# Designing an antibody Fv against a YebG family protein

Target, a YebG family protein from Gammaproteobacteria: MAVEVQYRVVRNGIEKMTFTNKKEADAYDRLLDLAEHIETVLEQAPVSLNEQDREALALFLAQHQAELSGPKKTPARKAAKTAPEAAKAVA

Starting Fv, numbered sequentially along each chain: VH: QVQLVQSGAEVKKPGASVKVSCKASGYYFGLYNINWVRQAPGQGLEWMGDIHGDIGHAQYDKKFQGRVTMTRDTSISTAYMELSRLRSDDTAVYYCARDNRLSTHDDGMDVWGQGTTVTVSS VL: DIQMTQSPSFLSASVGDRVTITCRASQGIKNALAWYQQKPEKAPKRLIYAGSNLDSGVPSRFSGSGSGTEFTLTISSLQPEDFATYYCQQDYTTQLTFGQGTKLEIK

Folding the sequences together gives this model.
């Protein structure tokens, strides 16, 4: 018989998801924190959103946060990037 | 409109496996869990497990642990439930149903598939 | 696991009657309870979520109440289309459970 560990992600006392891996539980917890924060920001949006749509949009944005990076930067006036070294140097 | 459409009826022999599909449309699949619920003839509803549409994390009822596998393919918005080592008492209608336990205002399963009849007979 | 117990298991009533179905949880579940209606050979349909909120398109003769361990579904004036089986379900934990059902029949 082995010891089993379970990580529960909880909001307002209600279980949302259960994991056996702490890293996965922590990642999901941070996702929900971000969604809750985005929802608070959306309360100030200049458009009318009902509560359900605001929650869905906040979660969608949280799930896609990596895609919300700004547009690709315009290169500087001079070549900004170092060229790879052509020699077979040992690292 | 939000819709869950399941694969057709299946007839299986004891010891076989069955894989039921559930195709979602009309919403962003990654926001919701897909639950699998079965109902034997003349019996009540029995929760089997669920899977998260985006992260693919599955949870199973202990009764089915070791016999059930739930998966999804986000590119076609489809969830799957596979039940192995079938017995005659696995004869039931199998439903998929979505829920969003991330929402503070939405408890339970708001949209259900039409059901898939699985008959296990020798 | 949280056991959900419905009462009664069978209910015989006439069109126009007021009926009450109860659901008891084996532990406190706050308001994390939904009610479903199921007609023969059909998928269940959600009626009530979060204990007391009416789903869109559900007639106002349906109401839900309760919190903690005891919940009720009330139909204030039965219609012919209300004869069905009713289930409660908790999602307070990630191990979801249904009540055993209440079959509502014509008297």
């Amino acid at each position: 018989m082995a010891v089993e560990v379970q990580y529960r992600v909880v909001r307002n006392g209600i279980e949302k998801m259960t994991f056996t891996n702490k890293k996965e539980a922590d990642a999901y917890d941070r996702l929900l924190d971000l969604a809750e924060h985005i929802e608070t920001v959306l309360e100030q949006a200049p458009v009318s959103l009902n509560e359900q749509d605001r929650e869905a949009l906040a979660l969608f944005l949280a799930q896609h946060q990596a895609e919300l990076s700004g547009p690709k930067k315009t290169p500087a006036r001079k070549a900004a990037k170092t060229a790879p070294e052509a020699a077979k140097a040992v690292a | 409109q939000v819709q869950l459409v399941q694969s057709g009826a299946e007839v299986k022999k004891p010891g076989a496996s069955v894989k039921v599909s559930c195709k979602a449309s009309g919403y962003y699949f990654g926001l919701y869990n897909i639950n699998w619920v079965r109902q034997a003839p003349g019996q009540g509803l029995e929760w089997m497990g669920d899977i998260h549409g985006d992260i693919g994390h599955a949870q199973y009822d202990k009764k089915f642990q070791g016999r059930v596998t739930m998966t999804r393919d986000t590119s076609i918005s489809t969830a799957y439930m596979e039940l192995s080592r079938l017995r005659s008492d696995d004869t039931a209608v199998y439903y998929c149903a979505r829920d969003n336990r991330l929402s503070t205002h939405d408890d339970g399963m708001d949209v259900w598939g039409q059901g898939t009849t699985v008959t296990v007979s020798s | 696991d949280i056991q959900m117990t419905q009462s009664p298991s069978f209910l015989s009533a006439s069109v126009g009657d007021r009926v009450t179905i109860t659901c008891r949880a084996s532990q406190g579940i706050k308001n994390a309870l939904a009610w479903y209606q199921q007609k023969p050979e059909k998928a269940p349909k959600r009626l009530i979520y979060a204990g007391s909120n009416l789903d869109s398109g559900v007639p106002s003769r349906f109401s839900g109440s309760g919190s903690g361990t005891e919940f009720t579904l009330t139909i204030s004036s039965l219609q012919p289309e209300d004869f069905a089986t009713y289930y409660c379900q908790q999602d307070y934990t990630t191990q979801l459970t249904f009540g055993q059902g209440t079959k509502l029949e014509i008297k």

Every structure and binding outcome here comes from prediction, and none has been measured.

## Variant 1

Problem: With the starting Fv as the template, what do VH L31T, N33D and L102N do?

Solution: They are predicted to impair binding, so the template stays. VH Leu31 lies against target Ala56, Leu59 and Phe60, whereas threonine keeps only Leu59 and hydrogen-bonds to Gln63. VH Asn102 retains leucine's neighbors, target Tyr28, Leu32 and Leu59, and bonds to the tyrosine. VH position 33 only grazes target Met17 either way. The pose shifts, and the new hydrogen bonds probably fail to repay placing polar groups on a hydrophobic surface.

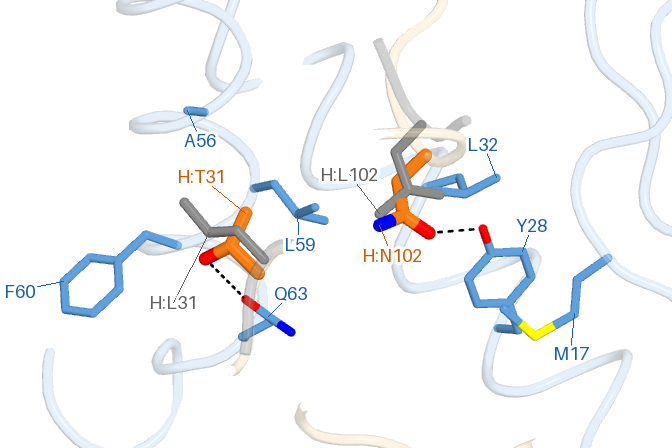
VH L102N and L31T, with old side chains gray, new ones orange, and target residues including Tyr28, Leu32, Leu59 and Phe60 blue. Only one of the repeated predictions is pictured each time, with dashes for its possible hydrogen bonds; the text counts only contacts that most of the models share.

## Variant 2

Problem: What follows from combining VH H52I and L102W with VL T93K?

Solution: The set is predicted to be neutral and is not kept. VH Ile52 adds target Tyr28 to histidine's contact with Met17, and VL Lys93 gains a salt bridge to target Glu15. VH Trp102 stays on target Leu59 but trades Tyr28 and Leu32 for Glu55 and Ala56, while VH Gly30 loses its backbone bond to target Gln63. Gains and losses may cancel.

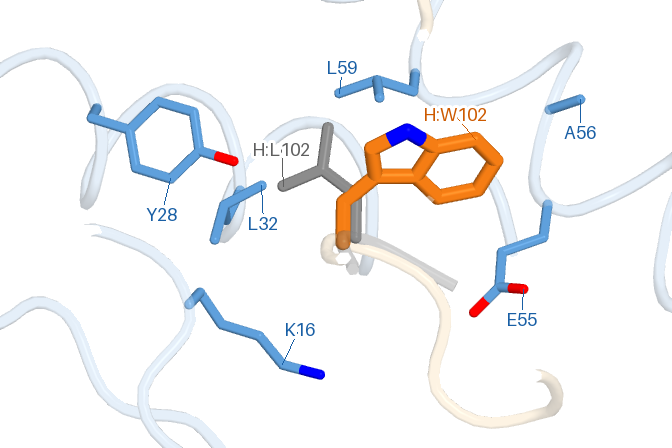
VH L102W among target Tyr28, Leu32, Glu55, Ala56 and Leu59.

## Variant 3

Problem: How does the Fv fare with VH N33F and VL T94V?

Solution: The modelled interface improves, and this becomes the template. VH Phe33 rests against target Met17, which asparagine hardly reached. VL Val94 gives up threonine's side-chain hydrogen bonds to target Glu15 and Thr18, but keeps the backbone bond to Glu15 and sits against Glu15, Met17 and Thr18. VH Gln59 also meets target Met17. A more hydrophobic enclosure for this methionine is a plausible cause, though neither mutation is tested alone.

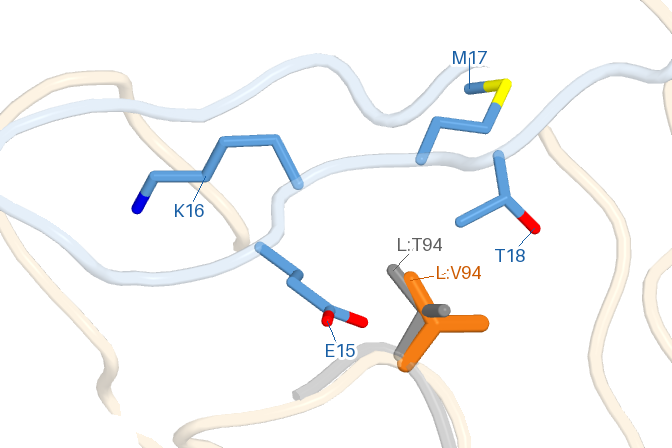
VL T94V beside target Glu15, Lys16, Met17 and Thr18, with the old binder laid onto the new pose.

## Variant 4

Problem: What is the effect of VH R101L with VL S56T?

Solution: The calculation strongly disfavors the pair, and it is dropped. VH Arg101 lies along target Lys16 and hydrogen-bonds to its backbone. Leucine's side chain cannot make that bond and contacts target Leu59 instead. The pose shifts, and VH Thr104 loses its bond to target Glu55. VL position 56 has no lasting target contact, so losing the arginine is the likelier cause.

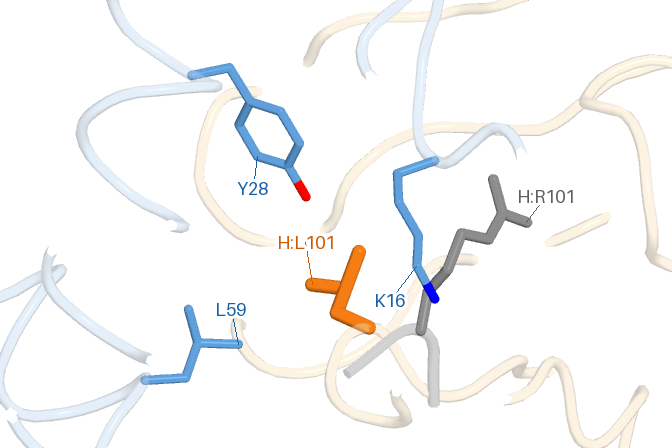
VH R101L with target Lys16, Tyr28 and Leu59.

## Variant 5

Problem: What happens with VH Y27L and I55M?

Solution: They are predicted to destabilize the complex greatly and are discarded. VH Met55 extends isoleucine's contact with target Tyr28 to Met17 and Phe19, but the bond from VH Gly30 to target Gln63 disappears as VH Asp54 gains one. VH position 27 engages the target in neither form. The contacts do not explain so large a loss; perhaps VH Tyr27 supports the shape of CDR-H1.

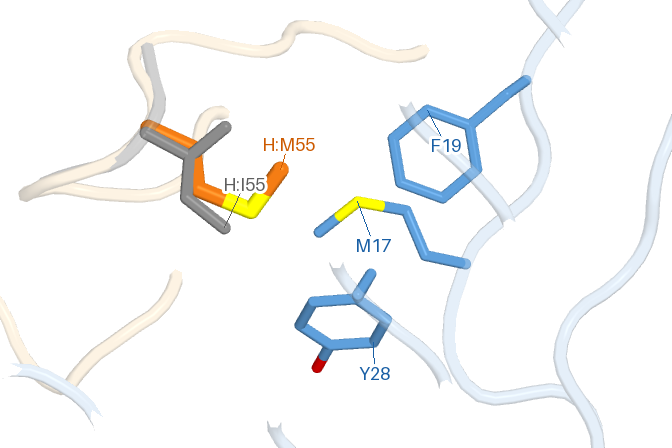
VH I55M with target Met17, Phe19 and Tyr28.

## Variant 6

Problem: What does VL S56M do alone?

Solution: Predicted binding is essentially unchanged, and the template stands. Neither serine nor methionine at this CDR-L2 position touches the target consistently, which probably explains the tolerance.

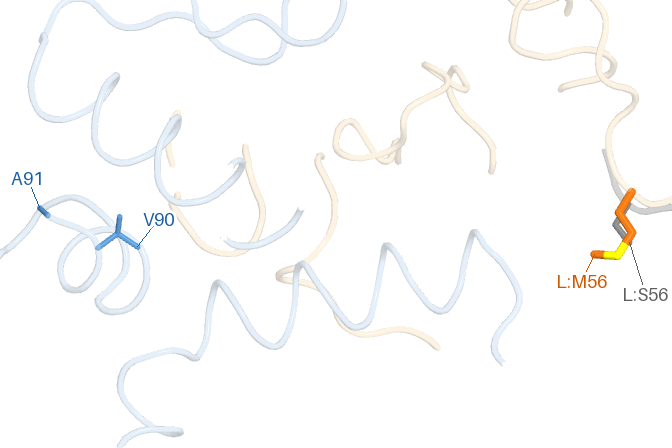
VL S56M with target Val90 and Ala91.

## Variant 7

Problem: How does the complex respond to VH R101W?

Solution: The mutation is predicted to be highly deleterious and is rejected. The Fv can no longer be placed reliably, so tryptophan's contacts are unknown. Its rigid, bulky ring presumably cannot reproduce the way arginine runs along target Lys16 and bonds to its backbone.

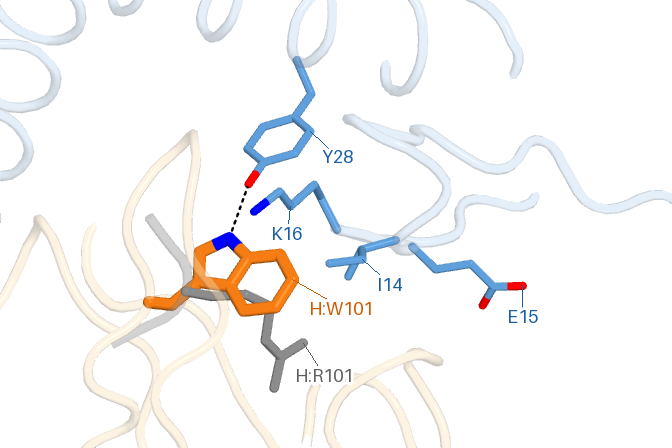
VH R101W with target Ile14, Glu15, Lys16 and Tyr28.

## Variant 8

Problem: What comes of VH L31Y, R101L and H105P together?

Solution: The modelled interface deteriorates sharply, and none is kept. In the template, VH Leu31 covers target Ala56, Leu59 and Phe60, VH Arg101 holds target Lys16, and VH His105 bonds to target Glu51 and Glu55. The variant has no trustworthy pose to compare. Removing the arginine may be enough, but the effects cannot be separated.

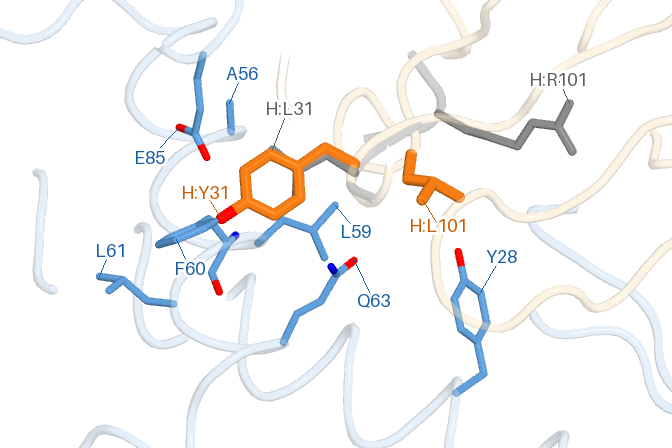
VH L31Y and R101L, laid onto the template's pose, near target Tyr28, Ala56, Leu59, Phe60 and Gln63.

## Variant 9

Problem: What is expected from VH R98F?

Solution: It is predicted to impair binding severely, so arginine stays. Neither residue makes a sustained target contact, yet the pose moves. Despite some new contacts, VH Arg101 stops lying against target Lys16, and hydrogen bonds from VH Gln59 to target Thr18 and VH Thr104 to target Glu55 vanish. At the base of CDR-H3, VH Arg98 may brace the loop.

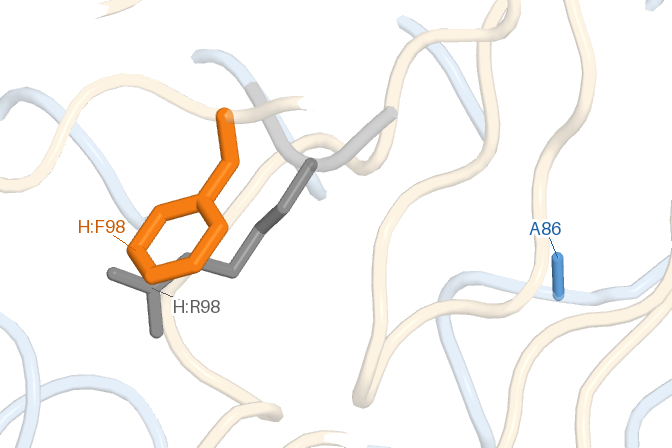
VH R98F with target Ala86.

## Variant 10

Problem: How do VH D54L and S103Y compare with the template?

Solution: The calculation shows no real preference, and the template is retained. Both original residues only skim the target. VH Leu54 now leans on target Gln63, while VH Tyr103 reaches target Leu32, Ala35, Glu36, Glu39, Glu55 and Leu59, hydrogen-bonding to Glu39 and the Ala35 backbone. Why this brings no gain is unclear; stripping water from the glutamates may offset it.

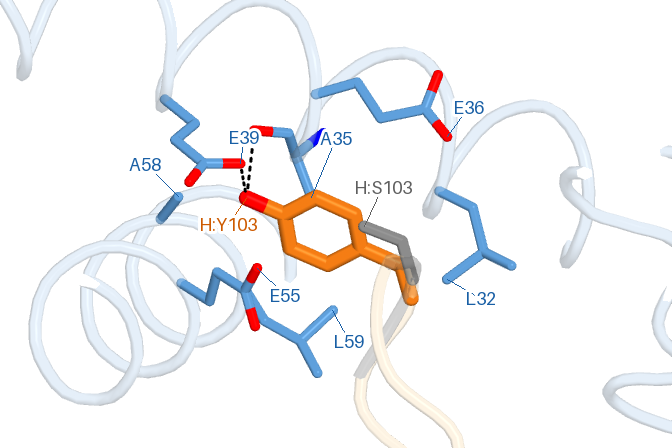
VH S103Y among target Leu32, Ala35, Glu36, Glu39, Glu55 and Leu59.

## Variant 11

Problem: What does VH Y28V do?

Solution: It is disfavored by the calculation and set aside. VH Tyr28 lies against target Phe60 and His64 and hydrogen-bonds to the histidine. Valine keeps only Phe60, the pose shifts, and VH Thr104 loses its bond to target Glu55. Tyrosine's reach and hydroxyl group both seem useful here.

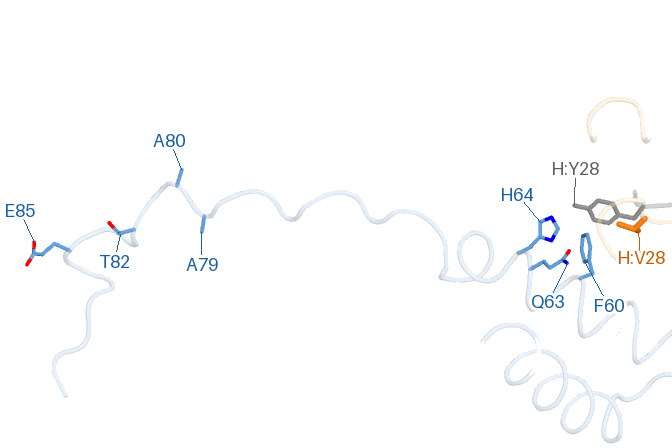
VH Y28V near target Phe60, Gln63 and His64.

## Variant 12

Problem: What about VH Y28L at the same position?

Solution: Leucine is predicted to destabilize the complex markedly, so tyrosine remains. It loses target His64 and merely brushes Phe60. As the pose shifts, VH Gly30 and Thr104 lose their bonds to target Gln63 and Glu55, and VH Asp106 its salt bridge to target Lys16. Hydrophobicity alone apparently cannot replace the phenol ring.

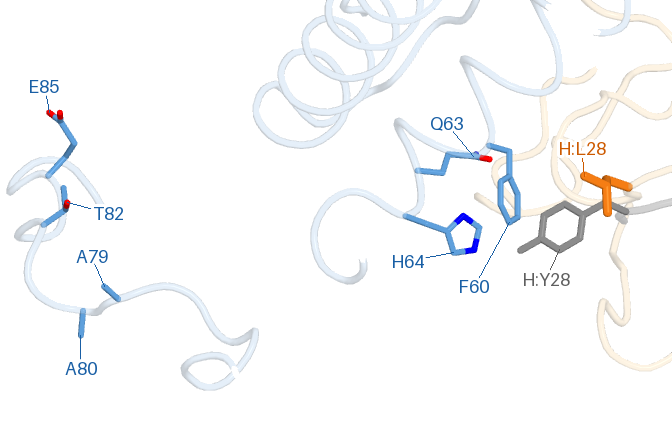
VH Y28L near target Phe60, Gln63 and His64.

## Variant 13

Problem: What results from VH Y32V with VL T93Y?

Solution: The pair is predicted to be strongly deleterious and is not carried forward. VL Tyr93 contacts target Glu15 as threonine did, and VH position 32 has no stable target contact before or after. The salt bridge from VH Asp106 to target Lys16 is lost, but the contacts hardly account for the size of the effect. VH Tyr32 might support the neighboring loops.

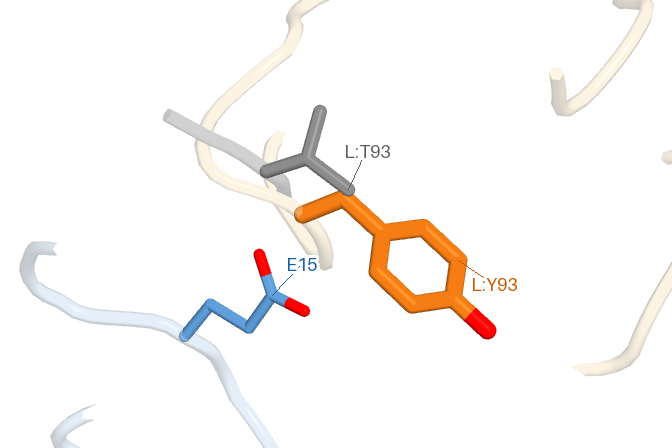
VL T93Y beside target Glu15.

## Variant 14

Problem: How does VH H105Y fare?

Solution: It is predicted to improve binding and joins the template. VH His105 hydrogen-bonds to target Glu51 and Glu55 and, through its backbone, to Lys16. Tyrosine keeps the Glu51 bond and spreads over Glu51, Gln52 and Glu55. In the shifted pose, VH Leu102 reaches target Lys16 and the VH Thr104 backbone bonds to target Glu55. Broader coverage of this helix seems to outweigh the losses, which include the VH Asp106 salt bridge.

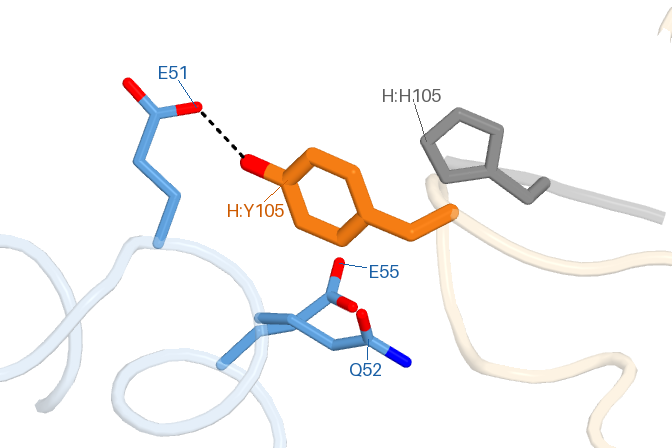
VH H105Y with target Glu51, Gln52 and Glu55, the old binder laid onto the new pose.

## Variant 15

Problem: What is the effect of VH R101K?

Solution: The modelled interface deteriorates, and arginine is retained. VH Lys101 still bonds to target Lys16 through its own backbone, but the side-chain packing and the bond to the target's backbone are gone. Positive charge alone appears insufficient. As with leucine and tryptophan, the missing feature is probably arginine's far-reaching guanidinium group.

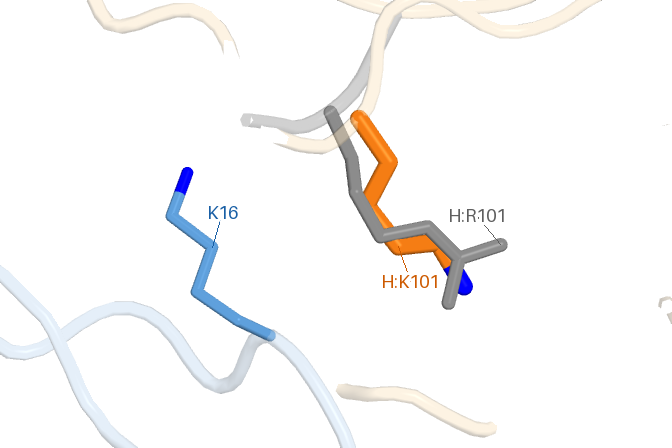
VH R101K beside target Lys16.

## Variant 16

Problem: What happens with VH A58T?

Solution: The change is predicted to be neutral and is not adopted. Neither side chain at this CDR-H2 position holds on to the target. The adjacent VH Gln59 loses its contact with target Met17, apparently at little cost.

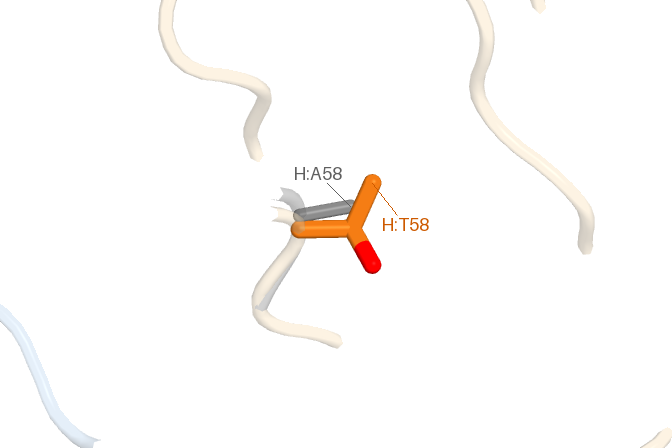
VH A58T, with no target residue near enough to be drawn.

## Variant 17

Problem: What do VH H52Y and H57N do alongside VL K30Q?

Solution: The modelled interface holds level, leaving the template unchanged. VH Tyr52 keeps histidine's contacts with target Met17 and Gln63 and adds packing and a hydrogen bond with target Tyr28. VH Asn57 preserves the bond to the target Thr18 backbone but lets go of Met17 and Phe19. VL Gln30 still bonds to the target Asn12 backbone and also touches Ile14. These exchanges may balance.

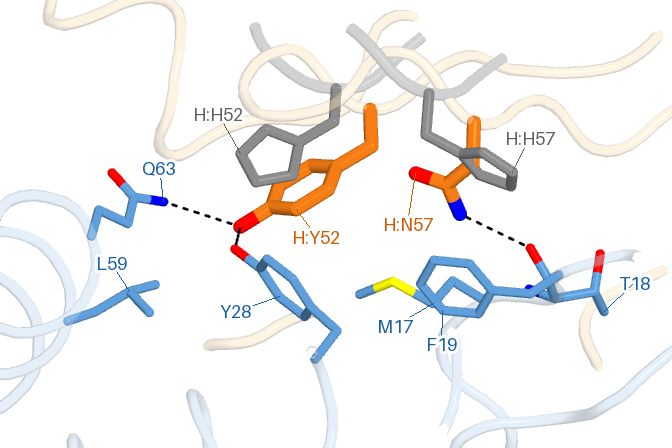
VH H52Y and H57N with target Met17, Thr18, Phe19, Tyr28 and Gln63.

## Variant 18

Problem: What do VH H52Y and H57N do alongside VH T104R?

Solution: This combination is predicted to stabilize the complex and becomes the template. VH Tyr52 and Asn57 behave as in variant 17. Where VH Thr104 hydrogen-bonded to target Glu55, arginine keeps the backbone bond and forms salt bridges with Glu39 and Glu55. VH Asp54 settles against target Tyr28 and Gln63, while VH Leu31 leaves target Phe60 and VH Gln59 loses its bonds to target Thr18. Charge pairing by VH Arg104 is the likeliest source of the gain, although it is never tested alone and variant 17 also carries VL K30Q.

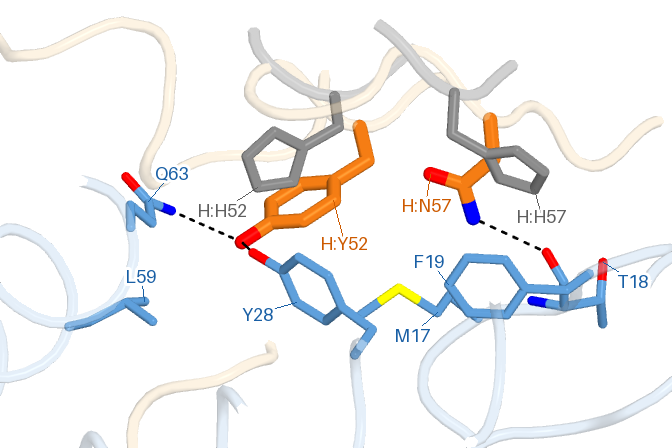
VH H52Y and H57N among target Met17, Thr18, Phe19, Tyr28, Leu59 and Gln63.

## The final design

Variant 18 is the best overall, with a confidently modelled interface and predicted binding far better than that of the starting Fv. It carries VH N33F, H52Y, H57N, T104R and H105Y, plus VL T94V.

Final sequence: VH: QVQLVQSGAEVKKPGASVKVSCKASGYYFGLYFINWVRQAPGQGLEWMGDIYGDIGNAQYDKKFQGRVTMTRDTSISTAYMELSRLRSDDTAVYYCARDNRLSRYDDGMDVWGQGTTVTVSS VL: DIQMTQSPSFLSASVGDRVTITCRASQGIKNALAWYQQKPEKAPKRLIYAGSNLDSGVPSRFSGSGSGTEFTLTISSLQPEDFATYYCQQDYTVQLTFGQGTKLEIK

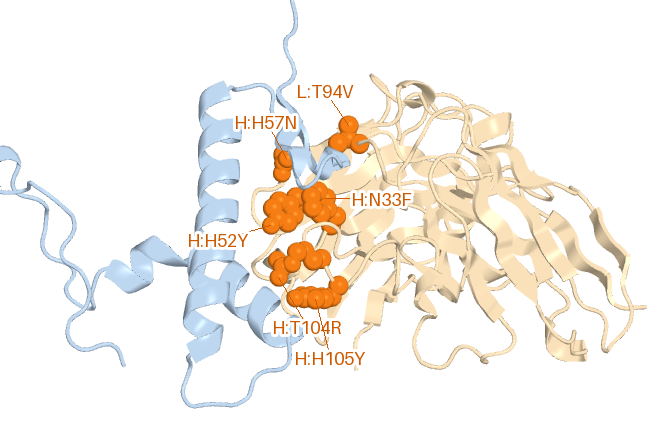
The whole final complex, with the target pale blue, the binder pale orange and side chains that differ from the start as orange spheres.

## What this target wants from a binder

The predictions favor hydrophobic and aromatic cover for target Met17, supplied by VH Phe33, VH Tyr52 and VL Val94. Along the same strand, they favor hydrogen bonds involving the backbone: VL Tyr92 and Val94 with target Glu15, VH Asn57 with target Thr18, and especially VH Arg101 with target Lys16.

On the helices, the favored design keeps nonpolar VH Leu31 and Leu102 around target Leu59, and VH Tyr28 spanning target Phe60 and His64. The acidic patch is best met by a long, positive side chain, VH Arg104, between target Glu39 and Glu55, and an aromatic one, VH Tyr105, across target Glu51, Gln52 and Glu55.

The calculation disfavors every replacement tried for VH Arg101 and VH Tyr28, as well as the set that makes both leucines polar. It also cautions against disturbing residues that may shape the loops: VH Arg98 and, less certainly, VH Tyr27 and Tyr32. Extra contacts alone, such as those of VH Met55 or Tyr103, are no assurance of better predicted binding.